Recognition of EspC by a helical minibinder

An extended protein surface that mixes aliphatic, aromatic and charged side chains poses a problem of balance: a partner must cover the nonpolar patches without stranding polar groups away from water. Here the surface belongs to the ESX-1 secretion-associated protein EspC from Gordonia, and the partner is a 66-residue minibinder. All structures are computed, and each mutation's effect is inferred from the predicted interface rather than measured.

Target sequence: MGDAGMTVDTDEVARVVGFYHRAAEVVGAAADDIRRHDLGGWAVGEDYRELGDRYREMGRVIADRLTEQSRAAGRLSDTLGRGLSTLIAADHEAADDVGRAAGRRRAAGES

Starting binder: HNKKDKKKSSKDKLKKFPETLKDILKKARKRIKKLVKENQDSVSEDIIQVLQELFELLKEWLKEFE

Folding the sequences together gives this model.
């Protein structure tokens, strides 16, 4: 938060936030879709059990990995988005200094 | 045409599951490619590369079940 003297392109940061948000949605939707098409508990007999278990494991591993990537992209989006919001709030506080001088009727007890 | 017992339904699901999984992954891959194309001038290549590595990992996983 000590970057007050640096120039930050908030539009570029917003685009990166949006990119990771959309990526998280795409990847998460794919994981959910795999889980909805899970083979479930099928009981065809011993002849197909082993193959079915292998396919269910493949689907589970892939869905879990997609969920991991979706959550990582979401964390990046959230972290960058909070940083962007903090920067915007700092600009807002600078503008509010003029307003606070005028609005003192509720100044008691402020920190 | 009344032959939808549990054994036939499970066999049909077993045959379709790898193709269904492939379709889901292909759709996700196409959407990620579209996101990359739309943003490659606006977002650093390091950021885009992370999604491309996931893309390649998905391809490797599908090959293991062929």
């Amino acid at each position: 938060m000590g970057d007050a003297g640096m120039t930050v392109d908030t539009d570029e940061v917003a685009r990166v936030v949006g990119f990771y948000h959309r990526a998280a949605e795409v990847v998460g939707a794919a994981a959910d879709d795999i889980r909805r098409h899970d083979l479930g508990g099928w009981a065809v007999g011993e002849d197909y059990r082993e193959l079915g278990d292998r396919y269910r494991e493949m689907g589970r591993v892939i869905a879990d990995r997609l969920t991991e990537q979706s959550r990582a992209a979401g964390r990046l989006s959230d972290t960058l988005g909070r940083g962007l919001s903090t920067l915007i709030a700092a600009d807002h506080e600078a503008a509010d200094d003029v307003g606070r001088a005028a609005g003192r009727r509720r100044a008691a007890g402020e920190s | 045409h009344n032959k939808k017992d549990k054994k036939k339904s499970s066999k049909d699901k077993l045959k379709k599951f790898p193709e269904t999984l492939k379709d889901i992954l292909k759709k996700a891959r196409k959407r990620i490619k579209k996101l990359v194309k739309e943003n490659q001038d606006s977002v650093s290549e390091d950021i885009i590369q992370v999604l491309q590595e996931l893309f390649e990992l998905l391809k490797e996983w599908l090959k293991e079940f062929e």

The binder lays two helices and their connecting loop against the target. Each round mutates the template, meaning the best binder so far, and is judged against it.

Round 1. With L14→F/L35→N, the modelled interface deteriorates. In the template, binder L14 lies against target Y48, L51 and Y55, and binder L35 against target R22 and A23. The variant has no reliable placement, so its contacts are unknown. Either the bulkier ring or the polar amide could disturb these nonpolar contacts.

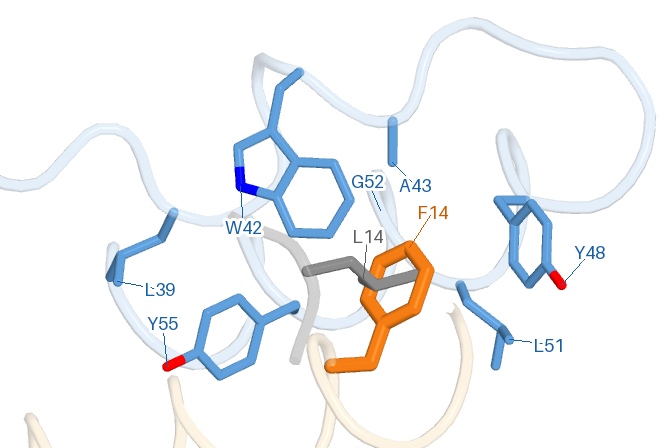
L14→F beside target Y48, L51 and Y55, with the old side chain gray, the new one orange and target residues blue. The close-ups each come from a single predicted structure, whose polar contacts are dashed; a bond that most other predictions lack is treated as absent in the text.

Round 2. I24→Q is predicted to be deleterious. The isoleucine, on the binder's first helix, covers target A30, D33 and I34, whereas the glutamine variant cannot be positioned with confidence. This single mutation suggests that the patch prefers a hydrocarbon to an amide, despite its aspartate.

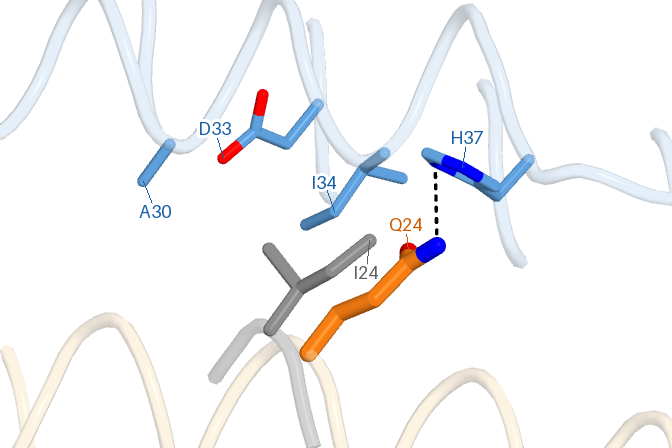
I24→Q beside target A30, D33 and I34.

Round 3. The variant P18→W/I24→H/I32→W is expected to be a weaker binder, and its binding mode is uncertain. The original residues meet target Y55, the A30–I34 patch and V26, respectively. Histidine again makes position 24 polar, but either tryptophan could also crowd the interface.

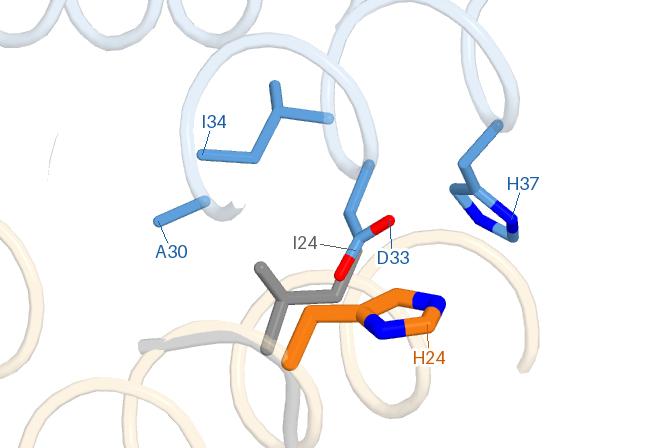
I24→H beside target A30, D33, I34 and H37.

Round 4. I24→V/L35→F is predicted to bind more weakly, with no dependable model of the complex. Valine offers less surface to target I34, and phenylalanine may be too large beside target R22 and A23. The two effects cannot be separated.

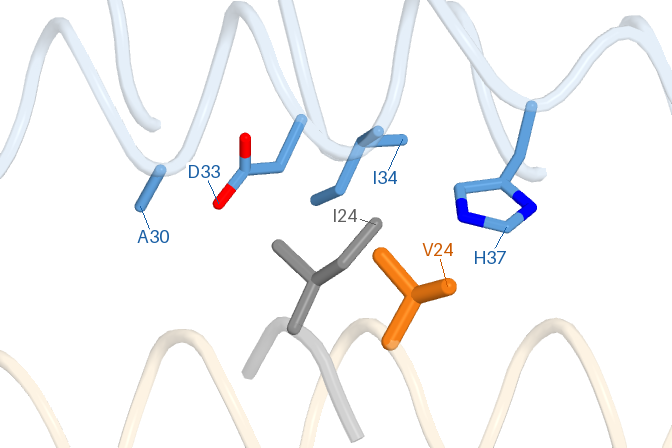
I24→V beside target A30, D33 and I34.

Round 5. With S10→M/P18→A/L57→M, the modelled interface improves, and the variant becomes the template. Binder M10 reaches target Y48 as well as V44, the serine's partner. On the second helix, M57 rests on target V61 and I62, where leucine only grazed R65. Alanine merely brushes target Y55 and M58, but should suit a helix better than proline. Added nonpolar contact and a more regular helix may both contribute.

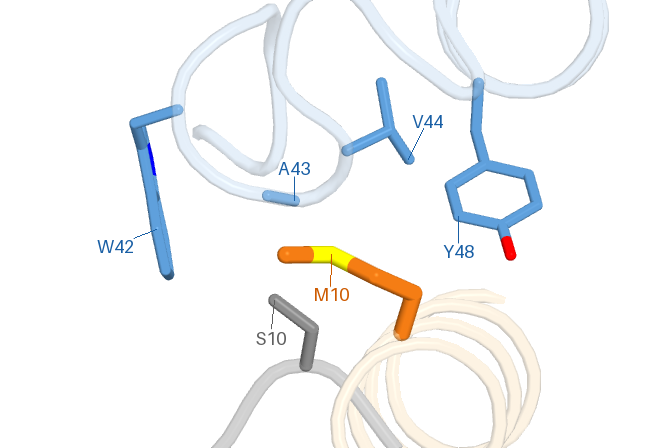
S10→M near target V44 and Y48, with the old binder laid onto the new pose.

Round 6. W61→F is predicted to be beneficial and is carried forward. In the template, the tryptophan lies against target M58. Phenylalanine keeps that partner and adds target Y55, with which it also forms a backbone hydrogen bond. The smaller ring presumably fits more easily while remaining hydrophobic.

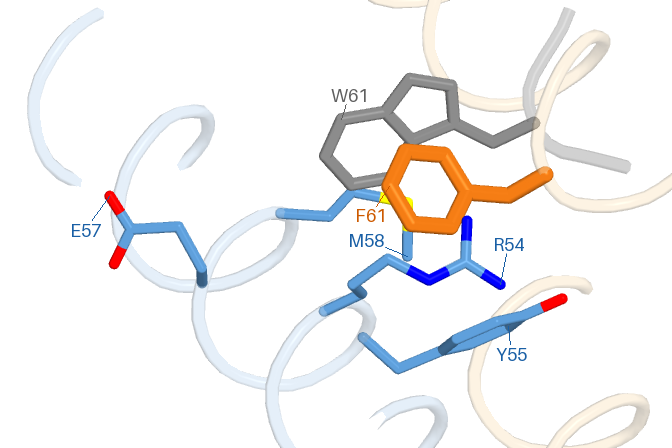
W61→F beside target Y55 and M58.

Round 7. The modelled interface deteriorates with N39→D/S42→R. Binder D39 gains a salt bridge and a backbone hydrogen bond with target R15, but gives up the asparagine's contact with F19. In the binder's loop, R42 finds no lasting partner, whereas serine hydrogen-bonded to target E12. The new ion pair apparently fails to repay these losses.

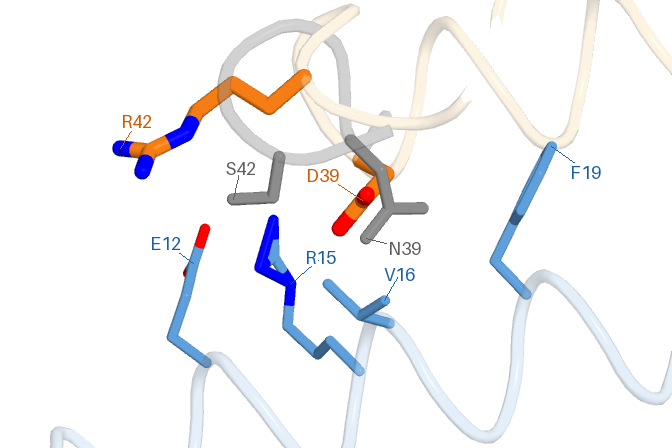
N39→D/S42→R near target E12, R15 and F19.

Round 8. F17→Y/L51→R is expected to give a weaker binder. Tyrosine retains the phenylalanine's contacts with target D38, L39 and Y55 but loses H37 and M58. Binder L51 only skimmed target L66, and arginine holds no contact. Both mutations add polarity along a largely nonpolar face, a plausible cost.

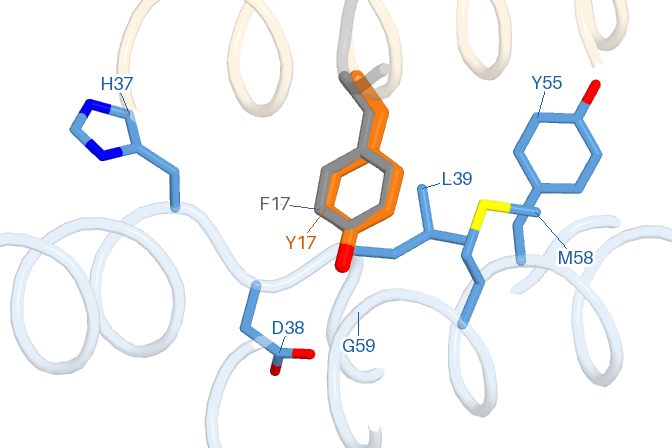
F17→Y among target H37, D38, L39, Y55 and M58.

Round 9. E53→P/L58→I is predicted to bind more tightly and becomes the template. Binder E53 had a salt bridge with target R65, and binder L58 lay against target M58 and I62; neither replacement keeps a steady contact. The binder shifts, bringing its L14 onto target Y48, L35 onto A23 and V43 onto R15. The local contacts do not explain the gain, which may come from this repositioning.

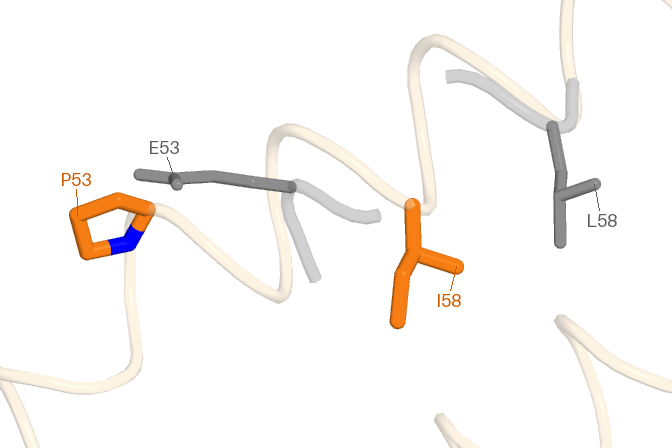
L58→I/E53→P, with the old binder laid onto the new pose and no target residue near enough to draw.

Round 10. The modelled interface improves with K7→L/M10→V, and both mutations are retained. Binder L7 stays against target Y48 but surrenders the lysine's backbone hydrogen bond there and its salt bridge with D47. Binder K6 takes over the salt bridge, and binder K13 hydrogen-bonds to the backbone of target A43. Valine, like methionine, covers target V44 and Y48. Compact nonpolar groups flanked by lysines appear to suit this target loop.

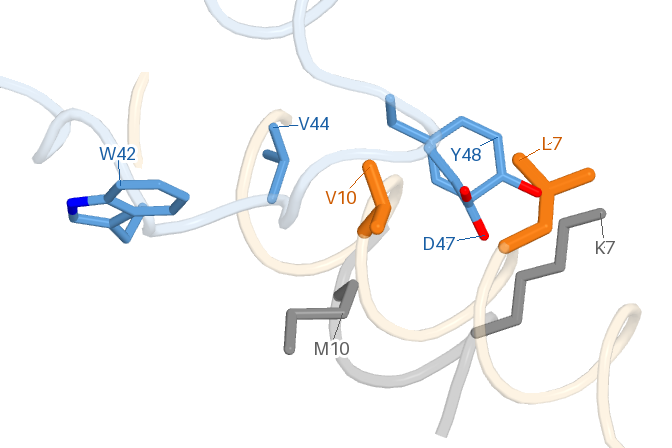
M10→V/K7→L beside target V44, D47 and Y48.

Round 11. L7→H is predicted to be neutral, so leucine stays. Histidine preserves the contact with target Y48 and adds a hydrogen bond to it, while the salt bridge from binder K6 to target D47 disappears. Gain and loss may cancel.

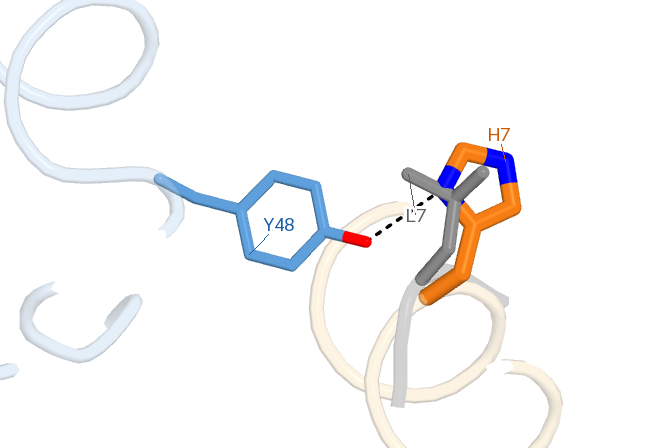
L7→H beside target Y48.

Round 12. N39→T/D41→V leaves the modelled interface essentially unchanged, and the template stands. Threonine keeps the asparagine's contact with target F19 and adds a backbone hydrogen bond with R15. In the binder's loop, valine meets target R15, V16 and F19, where aspartate had no stable partner. The binder shifts, however, and its I32 leaves target A23 and V27.

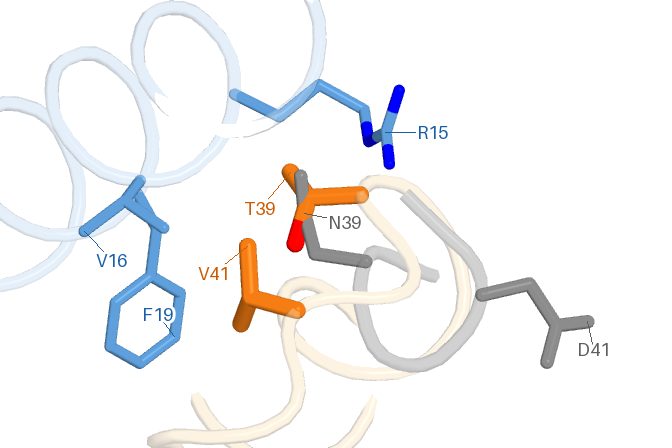
N39→T/D41→V beside target R15, V16 and F19.

Round 13. I32→H/N39→K/F65→Y is predicted to be strongly deleterious, and no convincing complex emerges. In the template, binder I32 covers target A23, V26 and V27, N39 touches F19, and F65 lies on M58 and I62. Each mutation brings extra polarity or charge to a hydrophobic contact, and the lysine might also repel target R15. No single cause can be assigned.

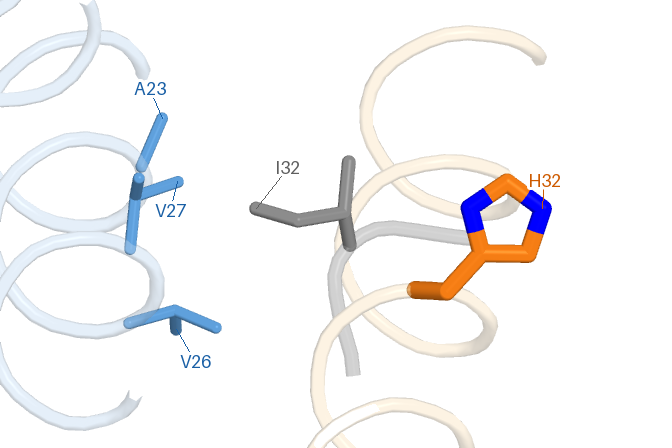
I32→H near target A23, V26 and V27, with the variant laid onto the earlier design's pose.

Round 14. D41→V alone is predicted to be neutral and is not kept. Valine again reaches target R15, V16 and F19, which aspartate did not hold. The binder shifts as before, its I32 losing target A23 and V27 and its S42 losing a backbone hydrogen bond with R15. The new contacts seem to be paid for elsewhere.

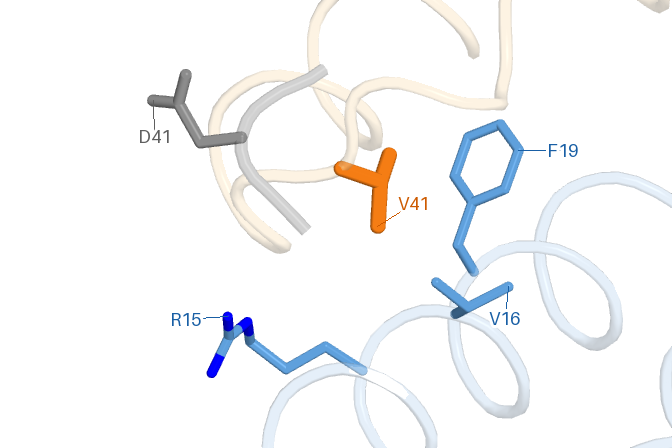
D41→V beside target R15, V16 and F19, with the old binder laid onto the new pose.

Round 15. L14→F/I24→V/V43→D is expected to be a much weaker binder. In a shifted complex, binder F14 keeps target L51 and Y55 but exchanges V44 for W42 and G52, while V24 retains the isoleucine's partners. Binder D43 loses the valine's hold on target R15 and V16. Placing a carboxylate at this nonpolar contact is a likely cost, though the ring may contribute too.

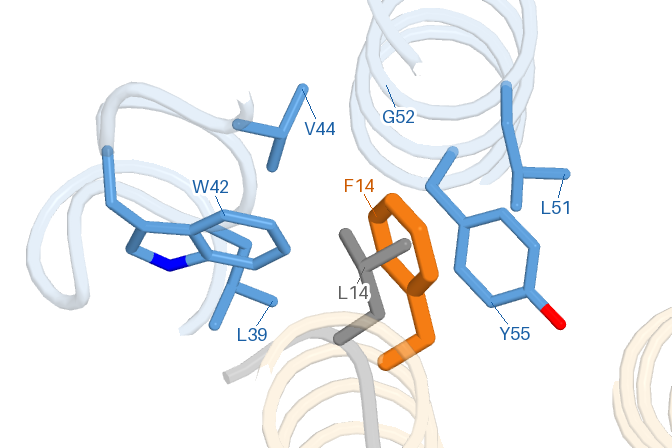
L14→F among target W42, V44, L51, G52 and Y55.

Round 16. With L14→F/L25→M/A28→Q, the modelled interface deteriorates sharply. Binder F14 again loses target V44 and gains G52, and M25 trades the leucine's partner, target I62, for L66. Binder Q28 presses on target V26, V27 and A30, a patch that alanine scarcely touched, and binder I32 loses V27. Crowding by the larger residues, or burial of the amide, could be responsible.

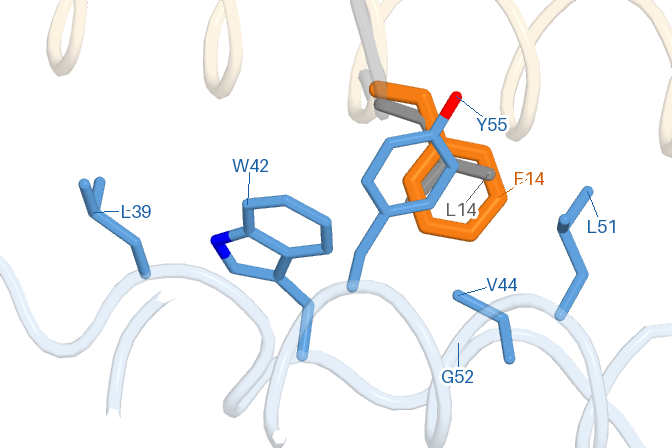
L14→F beside target V44, L51, G52 and Y55.

The best design is the template from round 10, carrying K7→L/S10→V/P18→A/E53→P/L57→M/L58→I/W61→F. Its interface is modelled with confidence, and it is predicted to bind far more tightly than the starting binder.

Final binder: HNKKDKLKSVKDKLKKFAETLKDILKKARKRIKKLVKENQDSVSEDIIQVLQPLFEMIKEFLKEFE

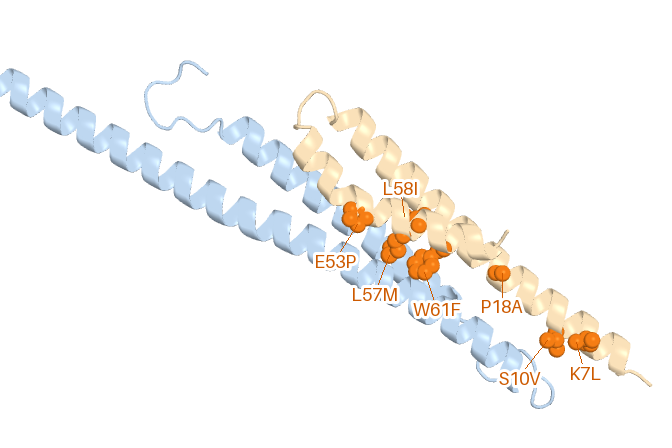
The final complex, with the target pale blue, the binder pale orange and the side chains that differ from the start as orange spheres.

The predictions favor a long hydrophobic face of moderately sized side chains. On the binder's first helix, L7, V10 and L14 cover target V44, Y48, L51 and Y55, with histidine tolerated at position 7. F17 meets target L39 and Y55, I24 covers the A30–I34 patch, and I32 and L35 span target F19 to V27. Binder V43, I47 and L51 add aliphatic contacts around target V16, F19 and Y20. Binder M57, F61 and F65 cover the stretch from target M58 to Q69, with phenylalanine preferred to tryptophan at 61. Charge appears best placed at the rim, as with binder K6 against target D47.

The predictions argue against glutamine at binder position 24. Less conclusively, because the mutations came in groups, they disfavor phenylalanine at 14, glutamine at 28, and polar or charged replacements at 17, 32, 35, 43, 51 and 65. An added salt bridge or nonpolar contact offers no assured gain when existing contacts are displaced to make it.